Client: The target is plasmid stabilization system protein ParE from Rhodobacterales: MAAYHLTVSAEADVVGIWQYTAGTWSEAQAQIYHAELQTCFSRLAAGPFRSFEDVAPGLRSCRVGRHVVFWLAAAGEVPQVIAVLHERMDIFSRLADRLKATK

The starting nanobody, numbered sequentially along its chain, is: QVQLVESGGGLVQAGGSLRLSCAASGSSISDYLVGWYRQAPGKQRDFLAVIDENGRTDYADSVKGRFTISRDNAKNTAYLQMNSLKVEDTAVYYCAADDLDEERPPYWGQGTQVTVSS

Here is the predicted structure of the unmutated complex.
């Protein structure tokens, strides 16, 4: 049983980060960064977070390197990761699209 | 917003050593991956080494054991220590810095020439 769940969009974010890092630098660096993301995901339920309850019920975030992980927390469920976005992206616009996709 | 300037290149005898510097200005690169590439005349640009914000490194097989990448975040600078230089190491050496925003290319320096004579 997984400690978290990635939405289709969040999974695409992770794949994109891998592909860019491996293509630009090396597969070893992509593996390192991917492991940091996986570690973050496995600790979402119990780790520190920034609340975005005013944006959506249960919405939380935390940072990994240059990216921000957004997930939905709900009673009795594992964290549902909806986005992994670079800090310089238009986070508001992209997050709004992701929240529509999870309804 | 980030400008990179390489220095430390020059002419060196085979078997010798050089230390290249990559000085960043404009913004801190402490959260960036920083690395080195080189390009010899008529050849494609080759990856050499990368160091992440936590000091973890990777190297191309061709330079592993001879080259060492490092960083000094207090000076906003990265280095490439090149030992046991060979004639085939002759190239223009470029540093690059990247925050893994796939929608923006890495920042690149202008390059510094390294020439290894036998």
């Amino acid at each position: 049983m997984a400690a978290y769940h990635l939405t289709v969009s969040a999974e695409a974010d992770v794949v994109g980060i891998w592909q860019y890092t491996a293509g630009t630098w090396s597969e070893a660096q992509a593996q390192i960064y991917h492991a940091e993301l996986q570690t973050c995901f496995s600790r979402l339920a119990a780790g520190p977070f920034r609340s975005f309850e005013d944006v959506a019920p249960g919405l939380r975030s935390c940072r990994v390197g240059r990216h921000v992980v957004f997930w939905l927390a709900a009673a009795g469920e594992v964290p549902q990761v909806i986005a992994v976005l670079h800090e310089r992206m238009d986070i508001f616009s992209r997050l709004a699209d992701r929240l529509k996709a999870t309804k | 917003q980030v400008q990179l300037v390489e220095s430390g290149g020059g002419l060196v005898q085979a078997g010798g050593s050089l230390r290249l510097s990559c000085a960043a200005s404009g913004s801190s690169i402490s959260d960036y991956l920083v690395g080195w590439y080189r390009q010899a005349p008529g050849k494609q640009r080759d990856f050499l080494a990368v160091i992440d914000e936590n000091g973890r490194t990777d190297y191309a097989d061709s330079v592993k054991g001879r080259f060492t990448i490092s960083r000094d975040n207090a000076k906003n600078t990265a280095y490439l220590q090149m030992n046991s230089l060979k004639v085939e190491d002759t190239a223009v050496y470029y540093c690059a810095a990247d925050d893994l925003d796939e929608e923006r290319p890495p920042y690149w320096g202008q390059g510094t020439q390294v020439t290894v004579s036998s």

Consultant: All structures and binding outcomes here are computed predictions, not measurements.

Client: In the first trial, does G35Y/V50S/E53K help or hurt predicted binding?

Consultant: It hurts badly. Originally, binder V50 rests against target W25 and Q29, G35 grazes W25, and E53 forms a salt bridge with target R66, though close to the target's acidic E36. The variant has no reliable pose, so disturbed packing around W25 and repulsion from R66 are only possible explanations.

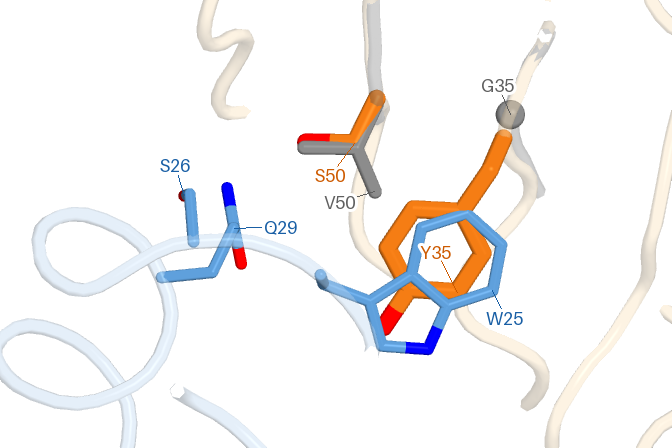
V50S/G35Y on the earlier pose near target W25, S26 and Q29, with old side chains gray, new ones orange and target residues blue. Throughout, dashed lines are the polar contacts of just the one model drawn; the text counts only contacts that most of the models share.

Client: Is D31E/E103L predicted to improve on the running best?

Consultant: No, it is a large step backward, and its placement is uncertain. The backbone of binder D31 originally hydrogen-bonds to target R66, while E103 pairs with target R94. Leucine cannot keep that salt bridge, which may contribute.

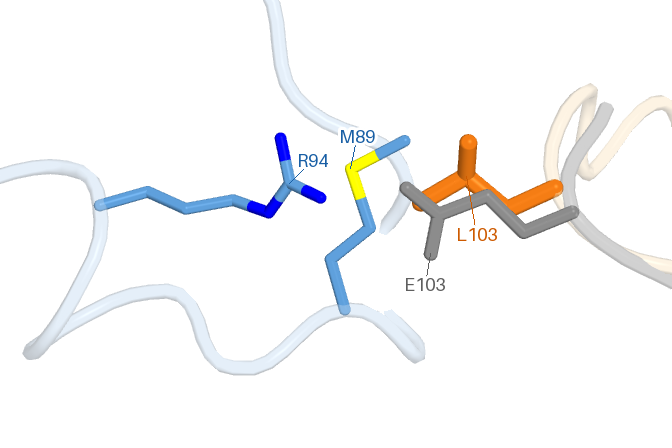
E103L beside target M89 and R94.

Client: True or false: D31G/D58Y/R104G strengthens predicted binding.

Consultant: False; it gets much weaker. Removing binder R104 takes a positive charge away from target R88, but tyrosine may not fit where D58 hydrogen-bonds to target S26 and touches A28. Without a dependable pose, the cause stays open.

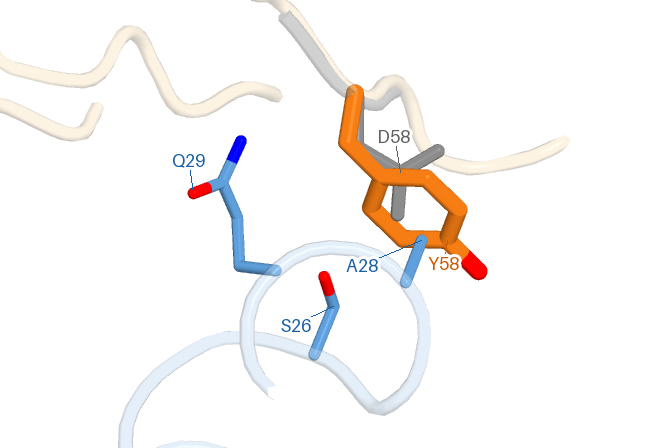
D58Y on the earlier pose, near target S26, A28 and Q29.

Client: Does P105S help or hurt?

Consultant: It hurts predicted binding. Binder P105, in the CDR3 loop, only brushes target Y20, and the variant cannot be placed confidently. Contacts explain little here; proline's rigidity may support the loop's shape.

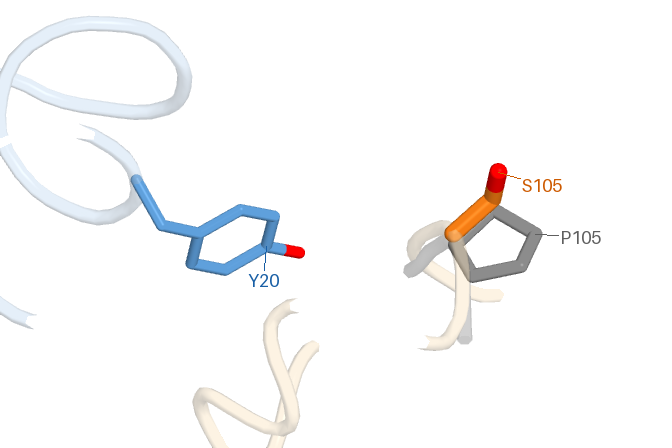
P105S beside target Y20.

Client: Is D58Q/E102M/P106I expected to be an improvement?

Consultant: No, a step backward, so the starting design remains the running best. There, binder D58 bonds to target S26, E102 lies against target G16 and Y20, and P106 skims target Y20 and T24. The new contacts are uncertain, and no single replacement can be blamed.

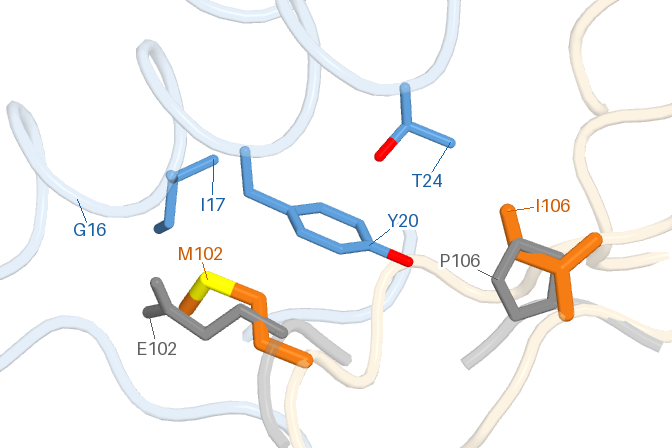
E102M/P106I near target G16, I17, Y20 and T24.

Client: True or false: L33Y/L100N strengthens binding.

Consultant: True, predicted binding improves, and this becomes the running best. In CDR1, binder L33 touches only target W25, whereas the larger tyrosine also reaches T21 and Q29. In CDR3, N100 gives up leucine's contacts with target Y33 and R66, stays against target Y20 and T21, and adds a hydrogen bond to T21. Binder D31 also gains a salt bridge with target R66. Broader packing and a polar partner for threonine may both help, but their shares are unknown.

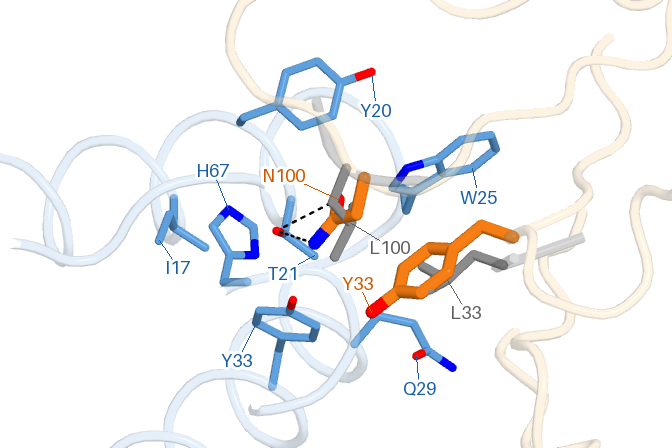
L33Y/L100N among target Y20, T21, W25, Q29 and Y33.

Client: Does D52W/E102Y/P105T help or hurt?

Consultant: It hurts predicted binding greatly. In the running best, binder D52 meets target Q29, P105 grazes target Y20, and E102 nestles among target G16, I17, Y20 and M89 while hydrogen-bonding to H67. The bulky rings may not fit, though no trustworthy pose confirms that.

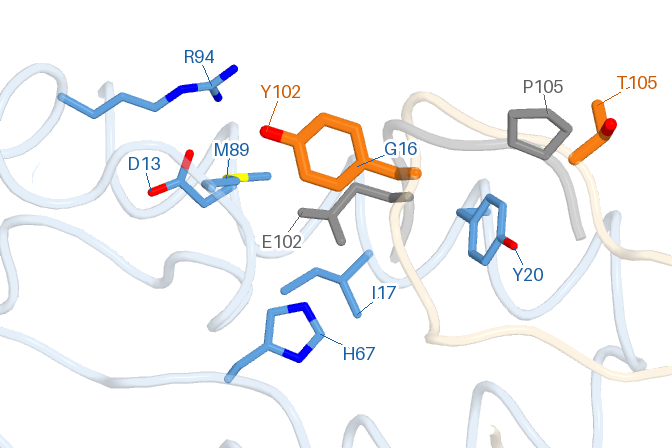
E102Y/P105T near target G16, I17, Y20, H67 and M89.

Client: Is E102Y alone predicted to beat the running best?

Consultant: No, it is a large step backward by itself, again without a reliable pose. The site around target H67 probably suits glutamate's flexible chain and hydrogen-bonding carboxylate better than a broad ring.

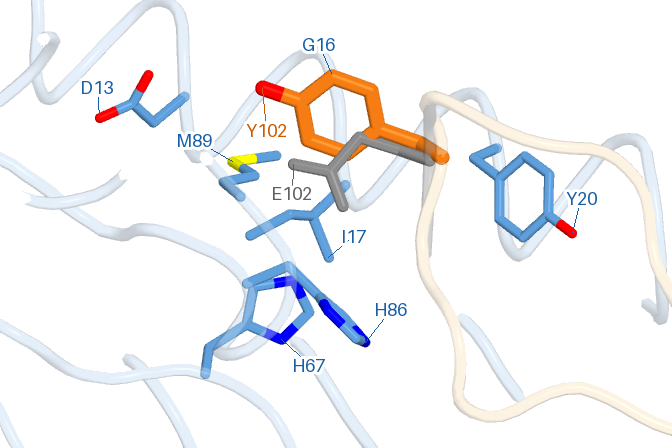
E102Y among target I17, Y20, H67, H86 and M89.

Client: True or false: Y33Q/D98M strengthens binding.

Consultant: False; predicted binding gets far weaker, and the pose is unresolved. The binder gives up both the ring lying against target T21, W25 and Q29 and the D98 carboxylate that hydrogen-bonds to target Y20. Either loss could matter.

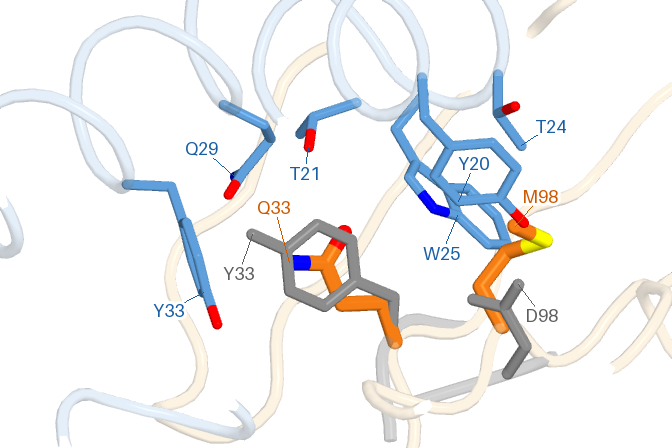
Y33Q/D98M on the earlier pose, near target Y20, T21, W25 and Q29.

Client: Does D52S help or hurt?

Consultant: It helps predicted binding and is carried forward. In CDR2, binder D52 presses against target Q29, whereas serine hardly reaches it. Binder D58 gains a hydrogen bond to Q29, although binder V50 loses contact with Q29 and binder Y33 with target T21. A smaller, neutral side chain may free the glutamine to find a better partner.

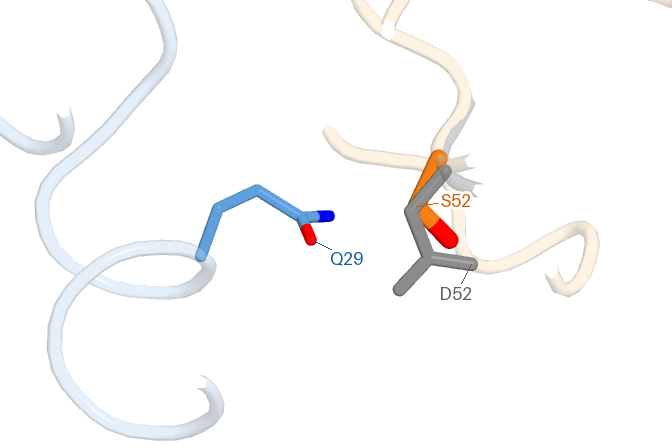
D52S beside target Q29.

Client: Is D58A/N100L predicted to be an improvement?

Consultant: No, a major step backward, with no dependable placement. In the running best, binder D58 hydrogen-bonds to target S26 and Q29, and N100 to target T21 and W25. Neither nonpolar side chain can make such bonds, which plausibly explains the decline.

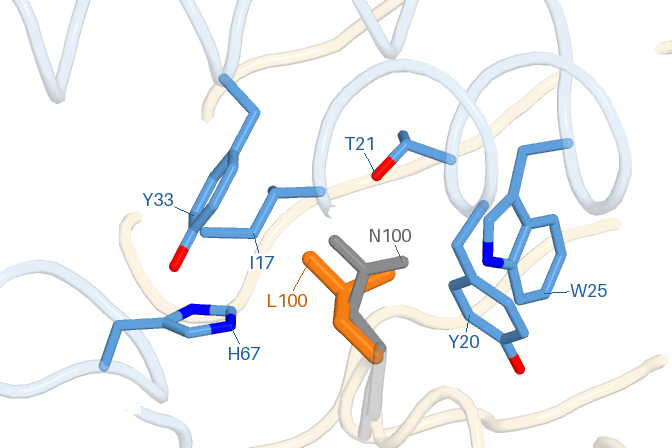
N100L near target Y20, T21 and W25.

Client: True or false: E103H/P106V strengthens modeled binding.

Consultant: False; it weakens sharply. Binder H103 keeps glutamate's contact with target M89 but loses the salt bridge to R94. Binder P106 rests on target W25, while valine only brushes target Y20 and T24. The bond from binder D58 to target Q29 also disappears, so lost charge pairing, packing and hydrogen bonding may all contribute.

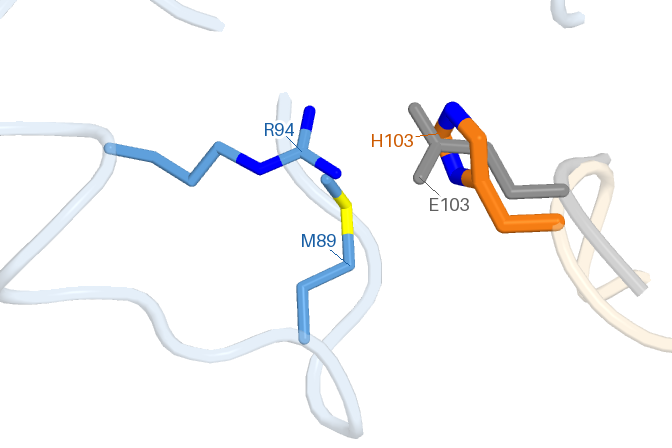
E103H beside target M89 and R94.

Client: Does D31Q/D98E/E102M help or hurt?

Consultant: It hurts predicted binding severely. The binder loses the D31 charge that pairs with target R66 and the E102 carboxylate that bonds to target H67, while a longer acid at 98 may misalign with target Y20. These are inferences, since the variant's pose is uncertain.

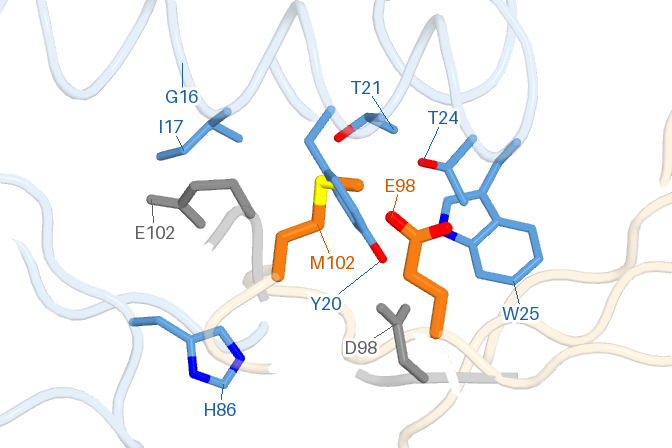
D98E/E102M on the earlier pose, near target G16, I17, Y20 and W25.

Client: Is A97L/D98N expected to improve on the running best?

Consultant: No, it falls far behind, and the pose shifts. Binder position 97 grazes target W25 either way, but N98 leaves target Y20 for W25 and Q29, hydrogen-bonding to the latter. Binder D31 loses its bridge to target R66, and binder Y33 moves from target W25 to target I32 and Y33. The new contacts apparently fail to compensate.

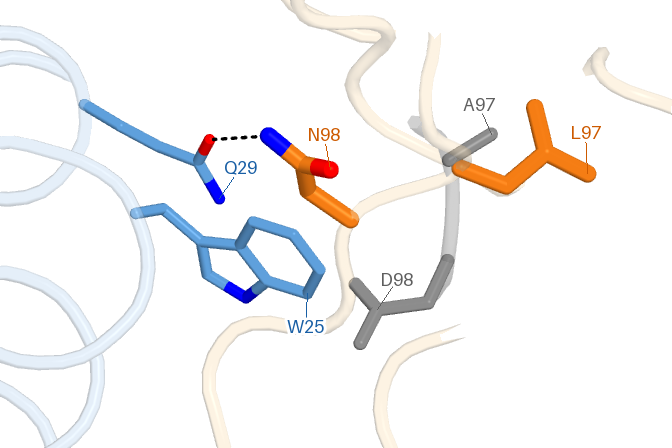
A97L/D98N near target W25 and Q29, with the old binder laid onto the new pose.

Client: True or false: D101N strengthens binding.

Consultant: False; predicted binding is essentially unchanged, so the running best stays. Binder N101 keeps aspartate's contact with target H86 but drops its salt bridge to R88. That bridge seems dispensable, perhaps because binder D99 also pairs with R88.

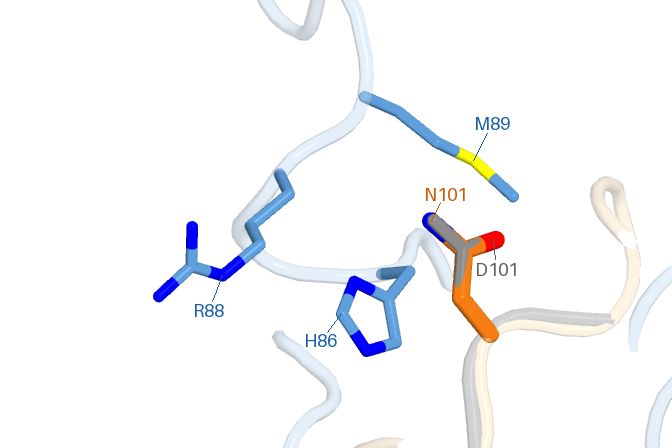
D101N beside target H86, R88 and M89.

Client: Does R56S/D101N/R104G help or hurt?

Consultant: It helps predicted binding and becomes the running best. Binder R56 touches target I32 and bonds to Q29 through its backbone; serine loses I32 but still hydrogen-bonds to Q29. Binder N101 again keeps only target H86, and N100 loses contact with target Y20. Binder G104 just grazes Y20 and removes a positive charge near target R88. Reduced repulsion is plausible, but R104G is never tested alone and also appears in a much poorer combination.

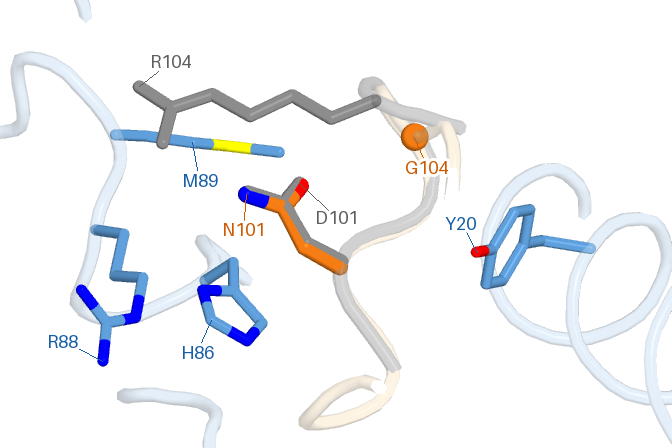
D101N/R104G near target Y20, H86, R88 and M89.

Client: Which design is best overall?

Consultant: The one carrying L33Y/D52S/R56S/L100N/D101N/R104G, which has a confidently modeled interface and is predicted to bind far better than the start: QVQLVESGGGLVQAGGSLRLSCAASGSSISDYYVGWYRQAPGKQRDFLAVISENGSTDYADSVKGRFTISRDNAKNTAYLQMNSLKVEDTAVYYCAADDNNEEGPPYWGQGTQVTVSS

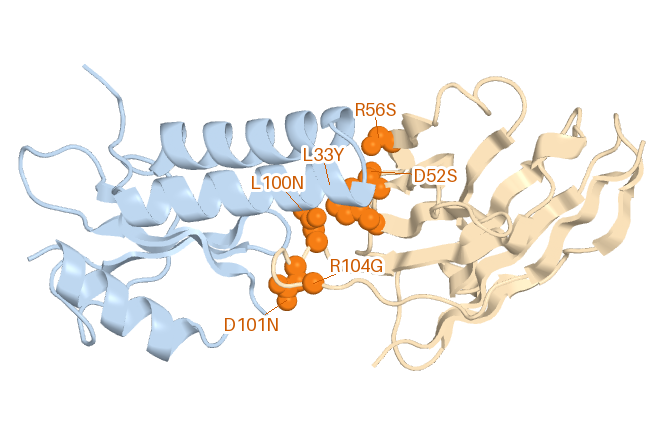
The whole final complex, with the target pale blue, the binder pale orange and side chains that differ from the start as orange spheres.

Client: What does this target want from a binder?

Consultant: The predictions favor surrounding target W25 with aromatic and nonpolar side chains, here binder Y33, V50, A96 and P106. Around that patch they favor hydrogen-bonding partners: binder Y37 for the target's T24 backbone, D98 for target Y20, N100 for target T21 and W25, and D58 for target S26 and Q29. Small serines at binder 52 and 56 sit near that same glutamine.

They also favor acids at binder 31, 99 and 103, facing target R66, R88 and R94 respectively, and glutamate at 102 for target H67. Binder 101 can be neutral.

The clearest things to avoid are E102Y and P105S, each predicted to weaken binding alone. Replacing binder D58, D98 or E103 also looks unfavorable, though that evidence comes only from combined replacements.